Mutational analysis of a nanobody against the ribonuclease P protein

The target is the ribonuclease P protein component of Limosilactobacillus fermentum: MKKSYRIKKESDFQRVFETHNSVANHKFVIYQMQKPNQPHFRVGISVGKKVGNAVQRGWVKRRIRQTLLEVKPELKQDVDFLVIARKSAADLSMKEIKKNLVHALTLAHLFEEK

The starting binder is a 124-residue nanobody: DVQLVESGGGLVQAGGSLRLSCAASGFPISDYFMYWGRQAPGKGREWVSGVSDDGLNFAYASSVKGRFTISRDNAKNTLYLQMNNLKPEDTALYYCARFALIFGRGSIRRRIHWGQGTQVTVSS

Predicted complex (target, then binder):
Amino acid sequence: MKKSYRIKKESDFQRVFETHNSVANHKFVIYQMQKPNQPHFRVGISVGKKVGNAVQRGWVKRRIRQTLLEVKPELKQDVDFLVIARKSAADLSMKEIKKNLVHALTLAHLFEEK
Amino acid sequence: DVQLVESGGGLVQAGGSLRLSCAASGFPISDYFMYWGRQAPGKGREWVSGVSDDGLNFAYASSVKGRFTISRDNAKNTLYLQMNNLKPEDTALYYCARFALIFGRGSIRRRIHWGQGTQVTVSS
Repeated sequence: MKKSYRIKKESDFQRVFETHNSVANHKFVIYQMQKPNQPHFRVGISVGKKVGNAVQRGWVKRRIRQTLLEVKPELKQDVDFLVIARKSAADLSMKEIKKNLVHALTLAHLFEEK
Repeated sequence: DVQLVESGGGLVQAGGSLRLSCAASGFPISDYFMYWGRQAPGKGREWVSGVSDDGLNFAYASSVKGRFTISRDNAKNTLYLQMNNLKPEDTALYYCARFALIFGRGSIRRRIHWGQGTQVTVSS
């Protein structure tokens, strides 16, 4: 996914987090913030130490990015959102990451619905 | 054939309760993420609640959190929505949905199979 689609500044990440506008399932937490006039969405991904060591965290983070790339055409554009992996995400296969992440994104209303 | 049949709707006064059921046939609900959605007159369809295929993860729209409870009974192949403290703004056609993923070349699309719905009308 292109760097322009990523939240890079800590302050931008924190602003989305501080909206307290979140949805969670057992595997992921999704935060979001409306960004009118933004040409496309931006996403921040957080995989904390509870998920595992650096290799495990890197693996989970790459699978999240892959899933987001694969659903990208279907996502709303005028939003910043966060994908936060929970501890139980460590044990997920690629198929399970895709399922559970798409579920969380759906409940967060991050898909275009038409 | 995949079929979802909702029931339990009706007319209720504000503050009342209803329990919706969604009887599924043609597939085991235990294999799928299942949702309740609703559509109020003149508005778009919105999700209300979802439950994971293993039945351990729940989520609710903020407008219904604390008032609605989703549940599933895999032995009866049935999804439920317990609605308490109903408000006039909860008036809508309520339907359940089965969620599936379709994998293409480098893409994921959602395929959602909707039921026909059951009407809930909350009078003030």

The site centres on the target helix spanning Lys98 to Leu107. Around it lie a second helix bearing Glu70 and Val71, a strand and loop from Ser22 to Lys27, and the tail from His109 to Glu113. Numbering is sequential along each chain and follows no antibody scheme. Nothing here is measured: structures are predicted, and each effect is judged by a computed interface score.

1. The mutation F58I replaces a CDR2 phenylalanine that grazes target Ala24. The score is essentially unchanged, so the starting design remains the running best. Ile58 lightly touches target Ala24, Asn25 and His26, and the aromatic ring appears dispensable.

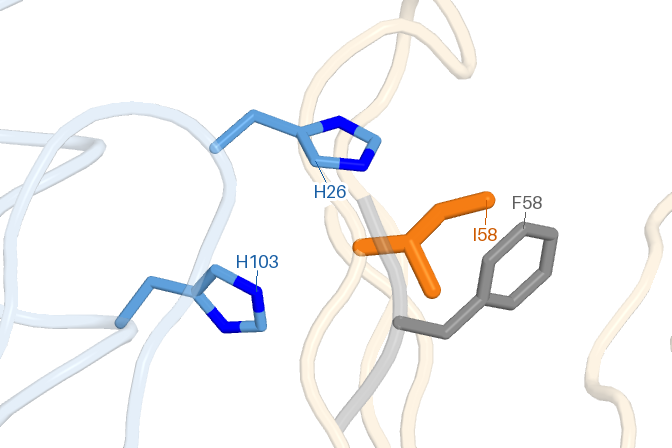
F58I beside target His26 and His103, with the old side chain gray, the new one orange and target residues blue. Each close-up shows one of several predicted models, with close polar atoms joined by dashes; the discussion ignores those that don't recur across predictions.

2. S107V alters a CDR3 serine in slight contact with target Glu70. Predicted binding holds steady, and the mutation is not kept. Valine makes the same marginal contact, suggesting that the hydroxyl contributes little.

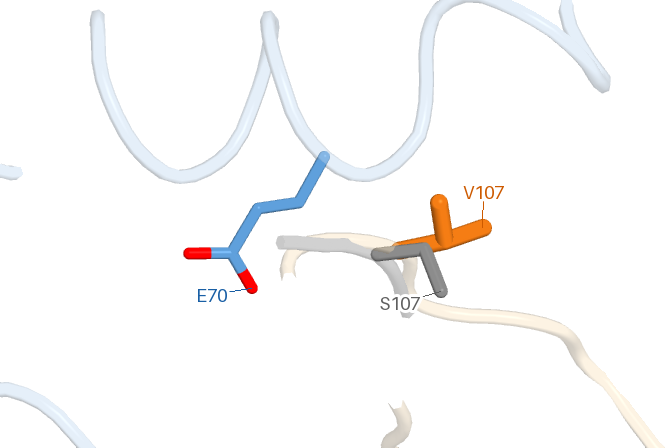
S107V beside target Glu70.

3. In F99L, the residue replaced is a CDR3 phenylalanine resting against target Val102 and Thr106. This mutant is far superior by the score and becomes the running best. Leu99 retains only the Thr106 contact, but binder Trp47 and Leu56 gain backbone hydrogen bonds to target His109 and His26, respectively, and binder Ala59 meets target Asn25. The smaller side chain may let the whole nanobody settle closer.

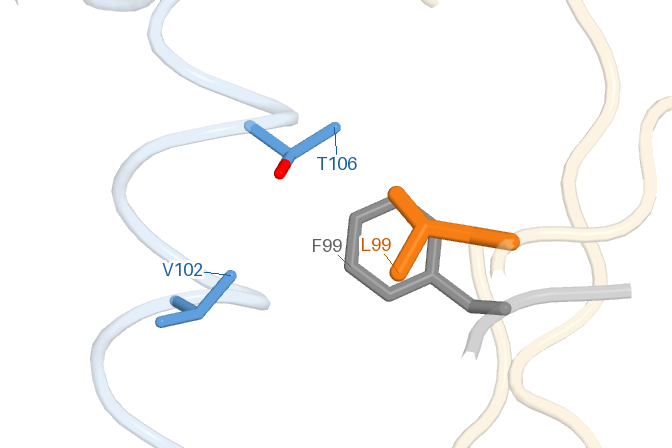
F99L with target Val102 and Thr106.

4. F33D, V51L and N57Y come together. Binder Phe33 lies against target Lys99 and His103, Val51 grazes that histidine, and Asn57 touches target Asn25 while hydrogen bonding to Asn100 and the His26 backbone. The modelled interaction gets weaker, and the mutant is dropped. Asp33 scarcely reaches target Lys99, Tyr57 leans on target Lys27 and Asn100 without those hydrogen bonds, and binder Tyr35 loses its hydrogen bond to target His103. Lost packing and lost polar contacts could both contribute.

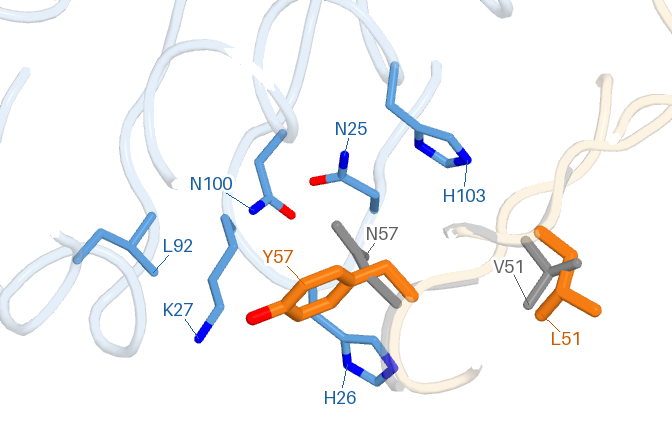
N57Y and V51L with target residues including His26, Lys27, Asn100 and His103.

5. The next mutant combines L56P, I108R and I112P. The Leu56 backbone bonds to target His26, while Ile112 has no steady partner. Ile108 nestles among target Glu70, Val71 and Lys98, its backbone hydrogen bonded to that of Glu70. The set is predicted to diminish binding greatly and is discarded. No reliable binding geometry emerges. Proline may distort the loops, or arginine may suit the largely nonpolar niche poorly.

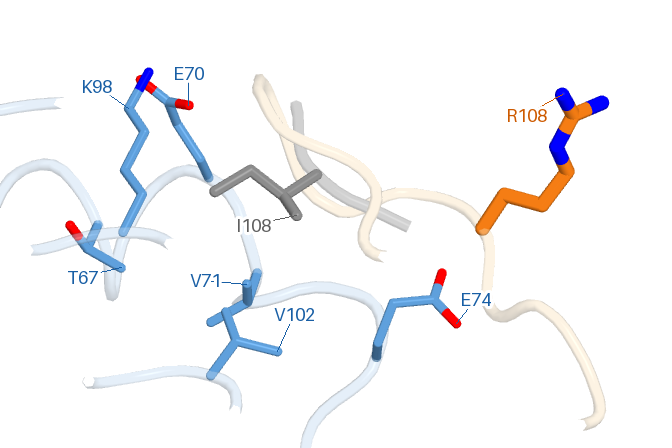
I108R, laid onto the earlier design's pose, near target Glu70, Val71, Lys98 and Val102.

6. Y35R, G106Q and R110G span CDR1 and CDR3. Tyr35 covers target His103, Thr106 and Leu107, hydrogen bonding to the histidine, and Gly106 skims target Glu70. Arg110 lies along target Val102 and Phe111 and hydrogen bonds to Thr106. By the score the mutant is far inferior, and it is set aside. The nanobody cannot be placed with confidence, plausibly because its hold on the central helix is disrupted, though no single mutation can be blamed.

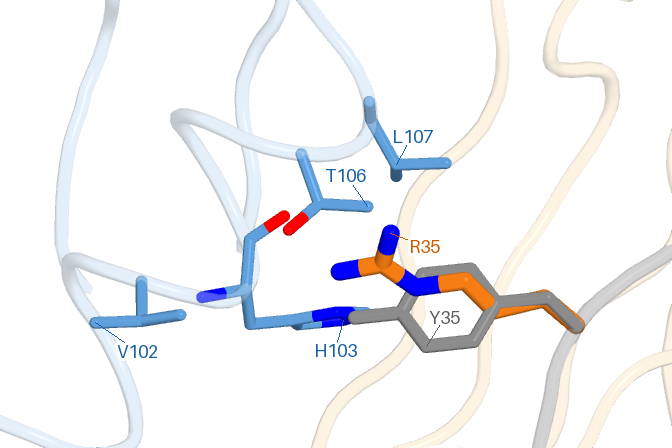
Y35R, laid onto the earlier design's pose, with target Val102, His103, Thr106 and Leu107.

7. V51Q, G106R and S107R replace Val51, which brushes target His103, and Gly106 and Ser107, which brush target Glu70. The modelled interaction is about the same, so the running best stands. Arg107 reaches target Pro73, while the other contacts stay slight. These positions seem to have room for long polar side chains.

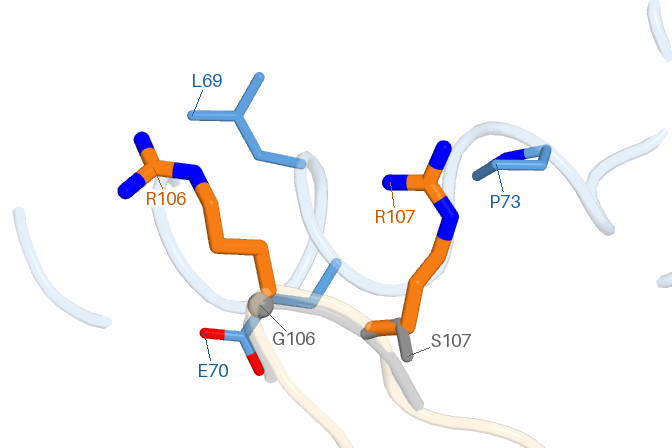
S107R and G106R near target Leu69, Glu70 and Pro73.

8. D53N, N57D and I108F follow. Asp53 forms a salt bridge with target Lys99, Asn57 links target His26 and Asn100, and Ile108 occupies the niche by target Val71. The modelled interaction becomes much weaker, and none is retained. With no dependable pose, the cause is uncertain: candidates include the lost bridge, the lost amide donor at position 57 and crowding by phenylalanine.

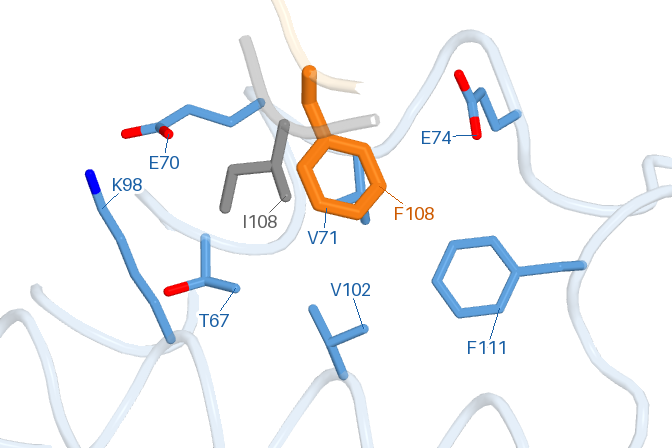
I108F among target residues including Glu70, Val71, Lys98 and Val102.

9. G50L adds a side chain to a CDR2 glycine just within reach of target His103 and Leu107. It is predicted to diminish binding sharply and is rejected. Leu50 presses against both residues, but binder Asn57 loses its contact with target Asn25 and its hydrogen bonds to Asn100 and the His26 backbone, bonding to the His26 side chain instead. The added bulk probably wedges CDR2 out of position.

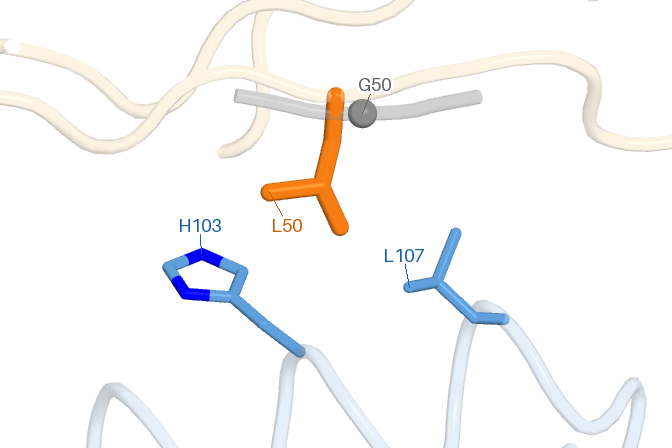
G50L with target His103 and Leu107.

10. R110K changes only the arginine that contacts target Val102, Thr106 and Phe111. Although the charge is conserved, the mutant is far inferior by the score and goes no further. No trustworthy complex is predicted. Arginine's longer reach and flat, hydrogen-bonding guanidinium group apparently supply something that lysine cannot.

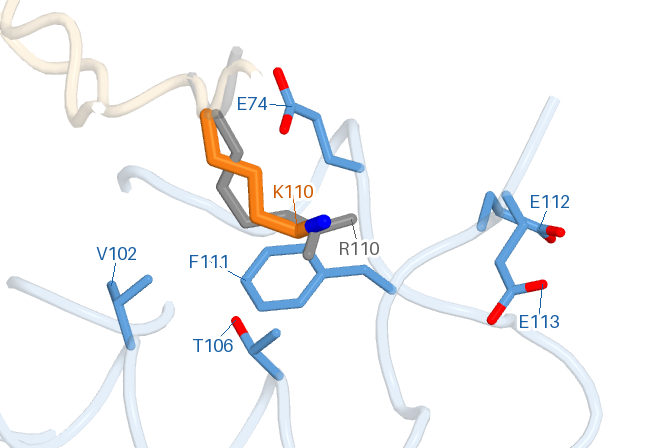
R110K with target residues including Val102, Thr106, Phe111 and Glu113.

11. S107G removes the side chain of the serine bordering target Glu70. The modelled interaction weakens, so serine stays. Glycine keeps the same faint touch, and contacts do not explain the result. Since valine and arginine are tolerated here, extra loop flexibility is a possible cause.

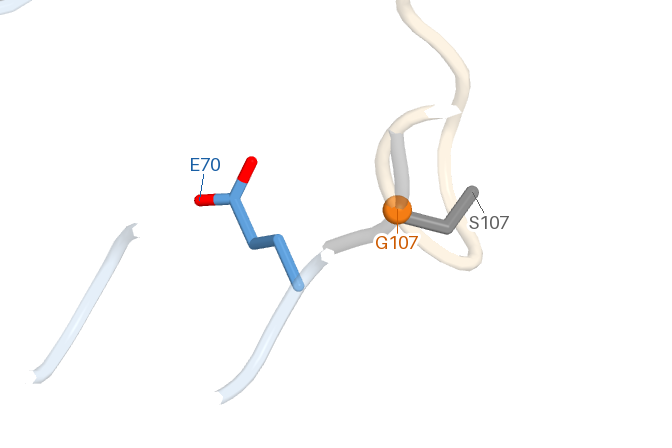
S107G beside target Glu70.

12. I108L substitutes an isomer for the isoleucine lodged against target Glu70, Val71 and Lys98. The score is about level, and isoleucine is retained. Leu108 preserves those contacts and the backbone hydrogen bond, and also reaches target Val102. The niche seems to accept either aliphatic shape.

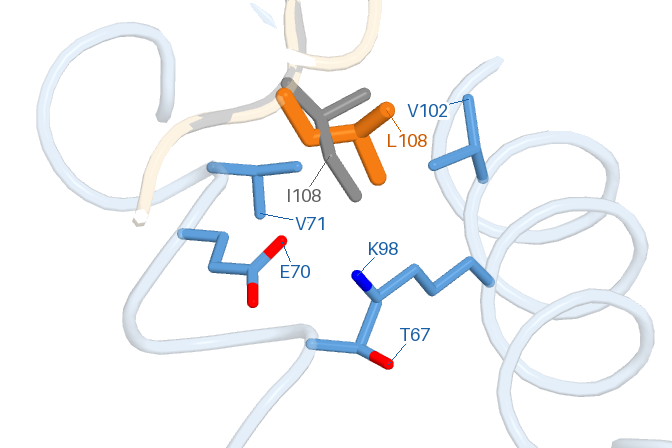
I108L with target Thr67, Glu70, Val71, Lys98 and Val102.

13. I29F, F58I and R111L place one mutation in each CDR. Binder Ile29 and Arg111 have no persistent target contact, while Phe58 now rests on target His26. The combination is predicted to boost binding and becomes the running best. Phe29 and Leu111 likewise lack steady contacts, and Ile58 touches the target only lightly. Binder Asn57 gains a backbone hydrogen bond to target His103, while binder Asp53 loses its salt bridge to target Lys99. An indirect effect on loop shape is plausible, but credit cannot be assigned, and F58I alone is neutral in the starting design.

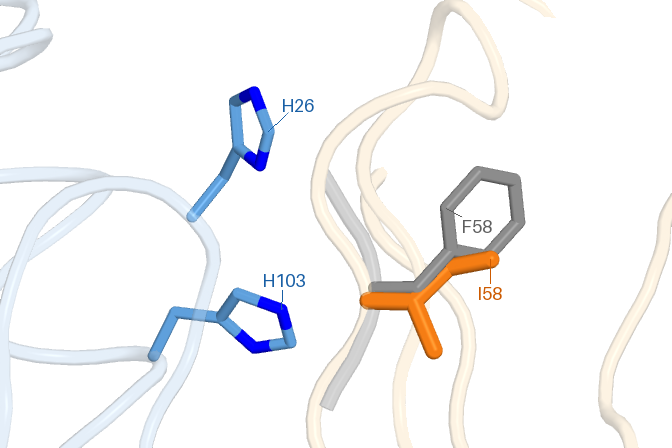
F58I near target His26 and His103.

14. D54S removes a charge from a CDR2 position with no steady target contact. The modelled interaction gets stronger, making this mutant the running best. Ser54 has no steady partner either, but hydrogen bonding to target His103 shifts from binder Tyr35 and Asn57 to the backbone of binder Gly50. The gain may reflect a subtle repositioning of CDR2.

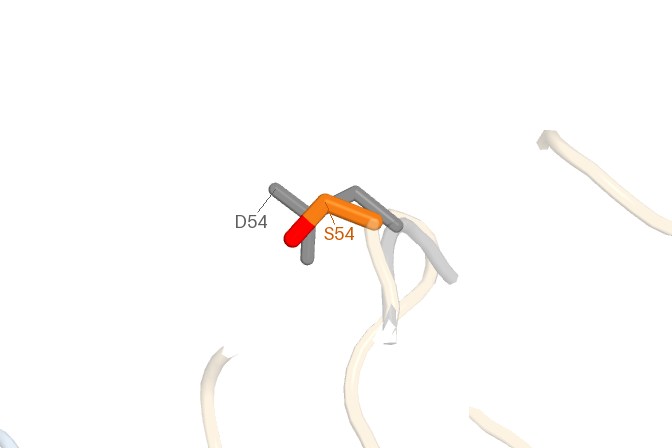
D54S, with no target residue close enough to draw.

15. V51I, A59Y and R110S are made together. Val51 grazes target His103, and Ala59 fits against target Asn25 and Leu107. Arg110 has its contacts with target Val102, Thr106 and Phe111, plus a salt bridge to Glu113. Predicted binding falls steeply, and the running best is unchanged. The model finds no convincing pose. Given R110K, losing the arginine may be enough, although tyrosine could also overfill the space at position 59.

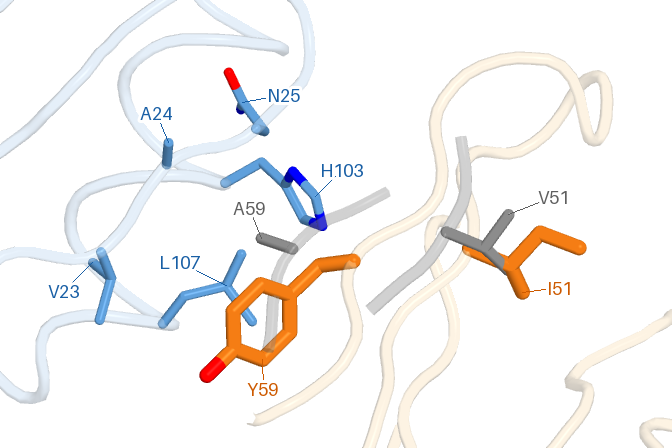
A59Y and V51I with target residues including Asn25, His103 and Leu107.

16. L56I changes the CDR2 leucine whose backbone hydrogen bonds to target His26. The mutant is comparable by the score and is not adopted. Ile56 makes no lasting target contact, which suggests that this hydrogen bond is expendable.

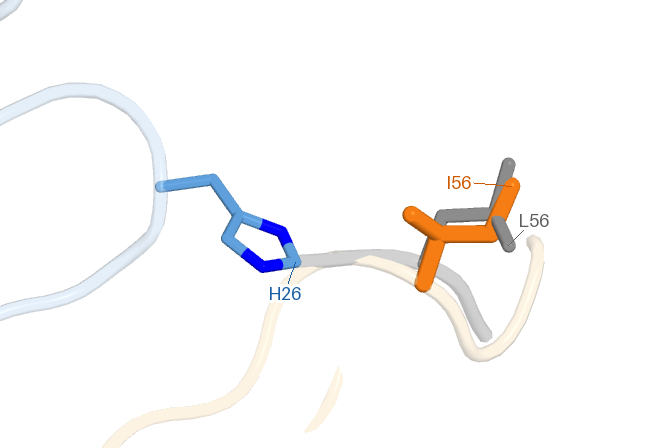
L56I beside target His26.

The overall best design carries I29F, D54S, F58I, F99L and R111L. It is far superior to the start by the score, and its interface is predicted with confidence.

Its sequence is: DVQLVESGGGLVQAGGSLRLSCAASGFPFSDYFMYWGRQAPGKGREWVSGVSDSGLNIAYASSVKGRFTISRDNAKNTLYLQMNNLKPEDTALYYCARLALIFGRGSIRRLIHWGQGTQVTVSS

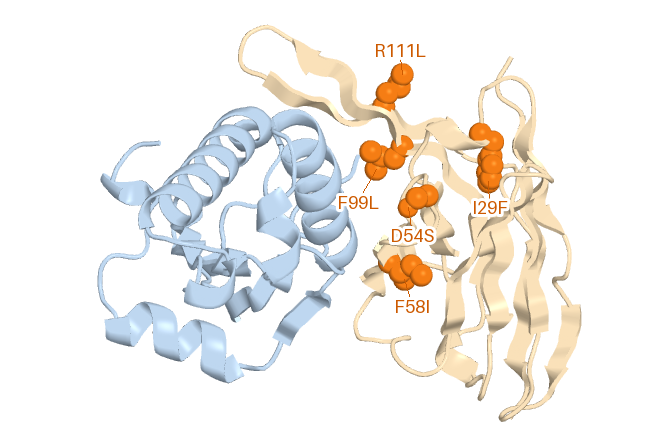
The final complex, with the target pale blue, the binder pale orange and side chains that differ from the start as orange spheres.

For this target, the predictions favor a binder that covers the Lys98 to Leu107 helix with aromatic and aliphatic side chains, here binder Phe33, Tyr35, Trp47, Leu101 and Phe103, with leucine preferred to phenylalanine at position 99. In CDR3 they favor arginine at 110, reaching target Thr106, Phe111 and Glu113, and isoleucine or leucine at 108, beside target Glu70 and Val71. In CDR2 they favor glycine at 50 and, on less direct evidence, a small residue at 59 and asparagine at 57 to link target His26 and Asn100. Serine is preferred to aspartate at binder position 54.

The clearest things to avoid in the binder are bulk at 50, glycine at 107 and replacement of Arg110, even by lysine. Charged residues at 33, 35 or 108 and prolines at 56 or 112 are also suspect, though tested only in combinations. Binder positions 51, 58 and 106 appear more tolerant.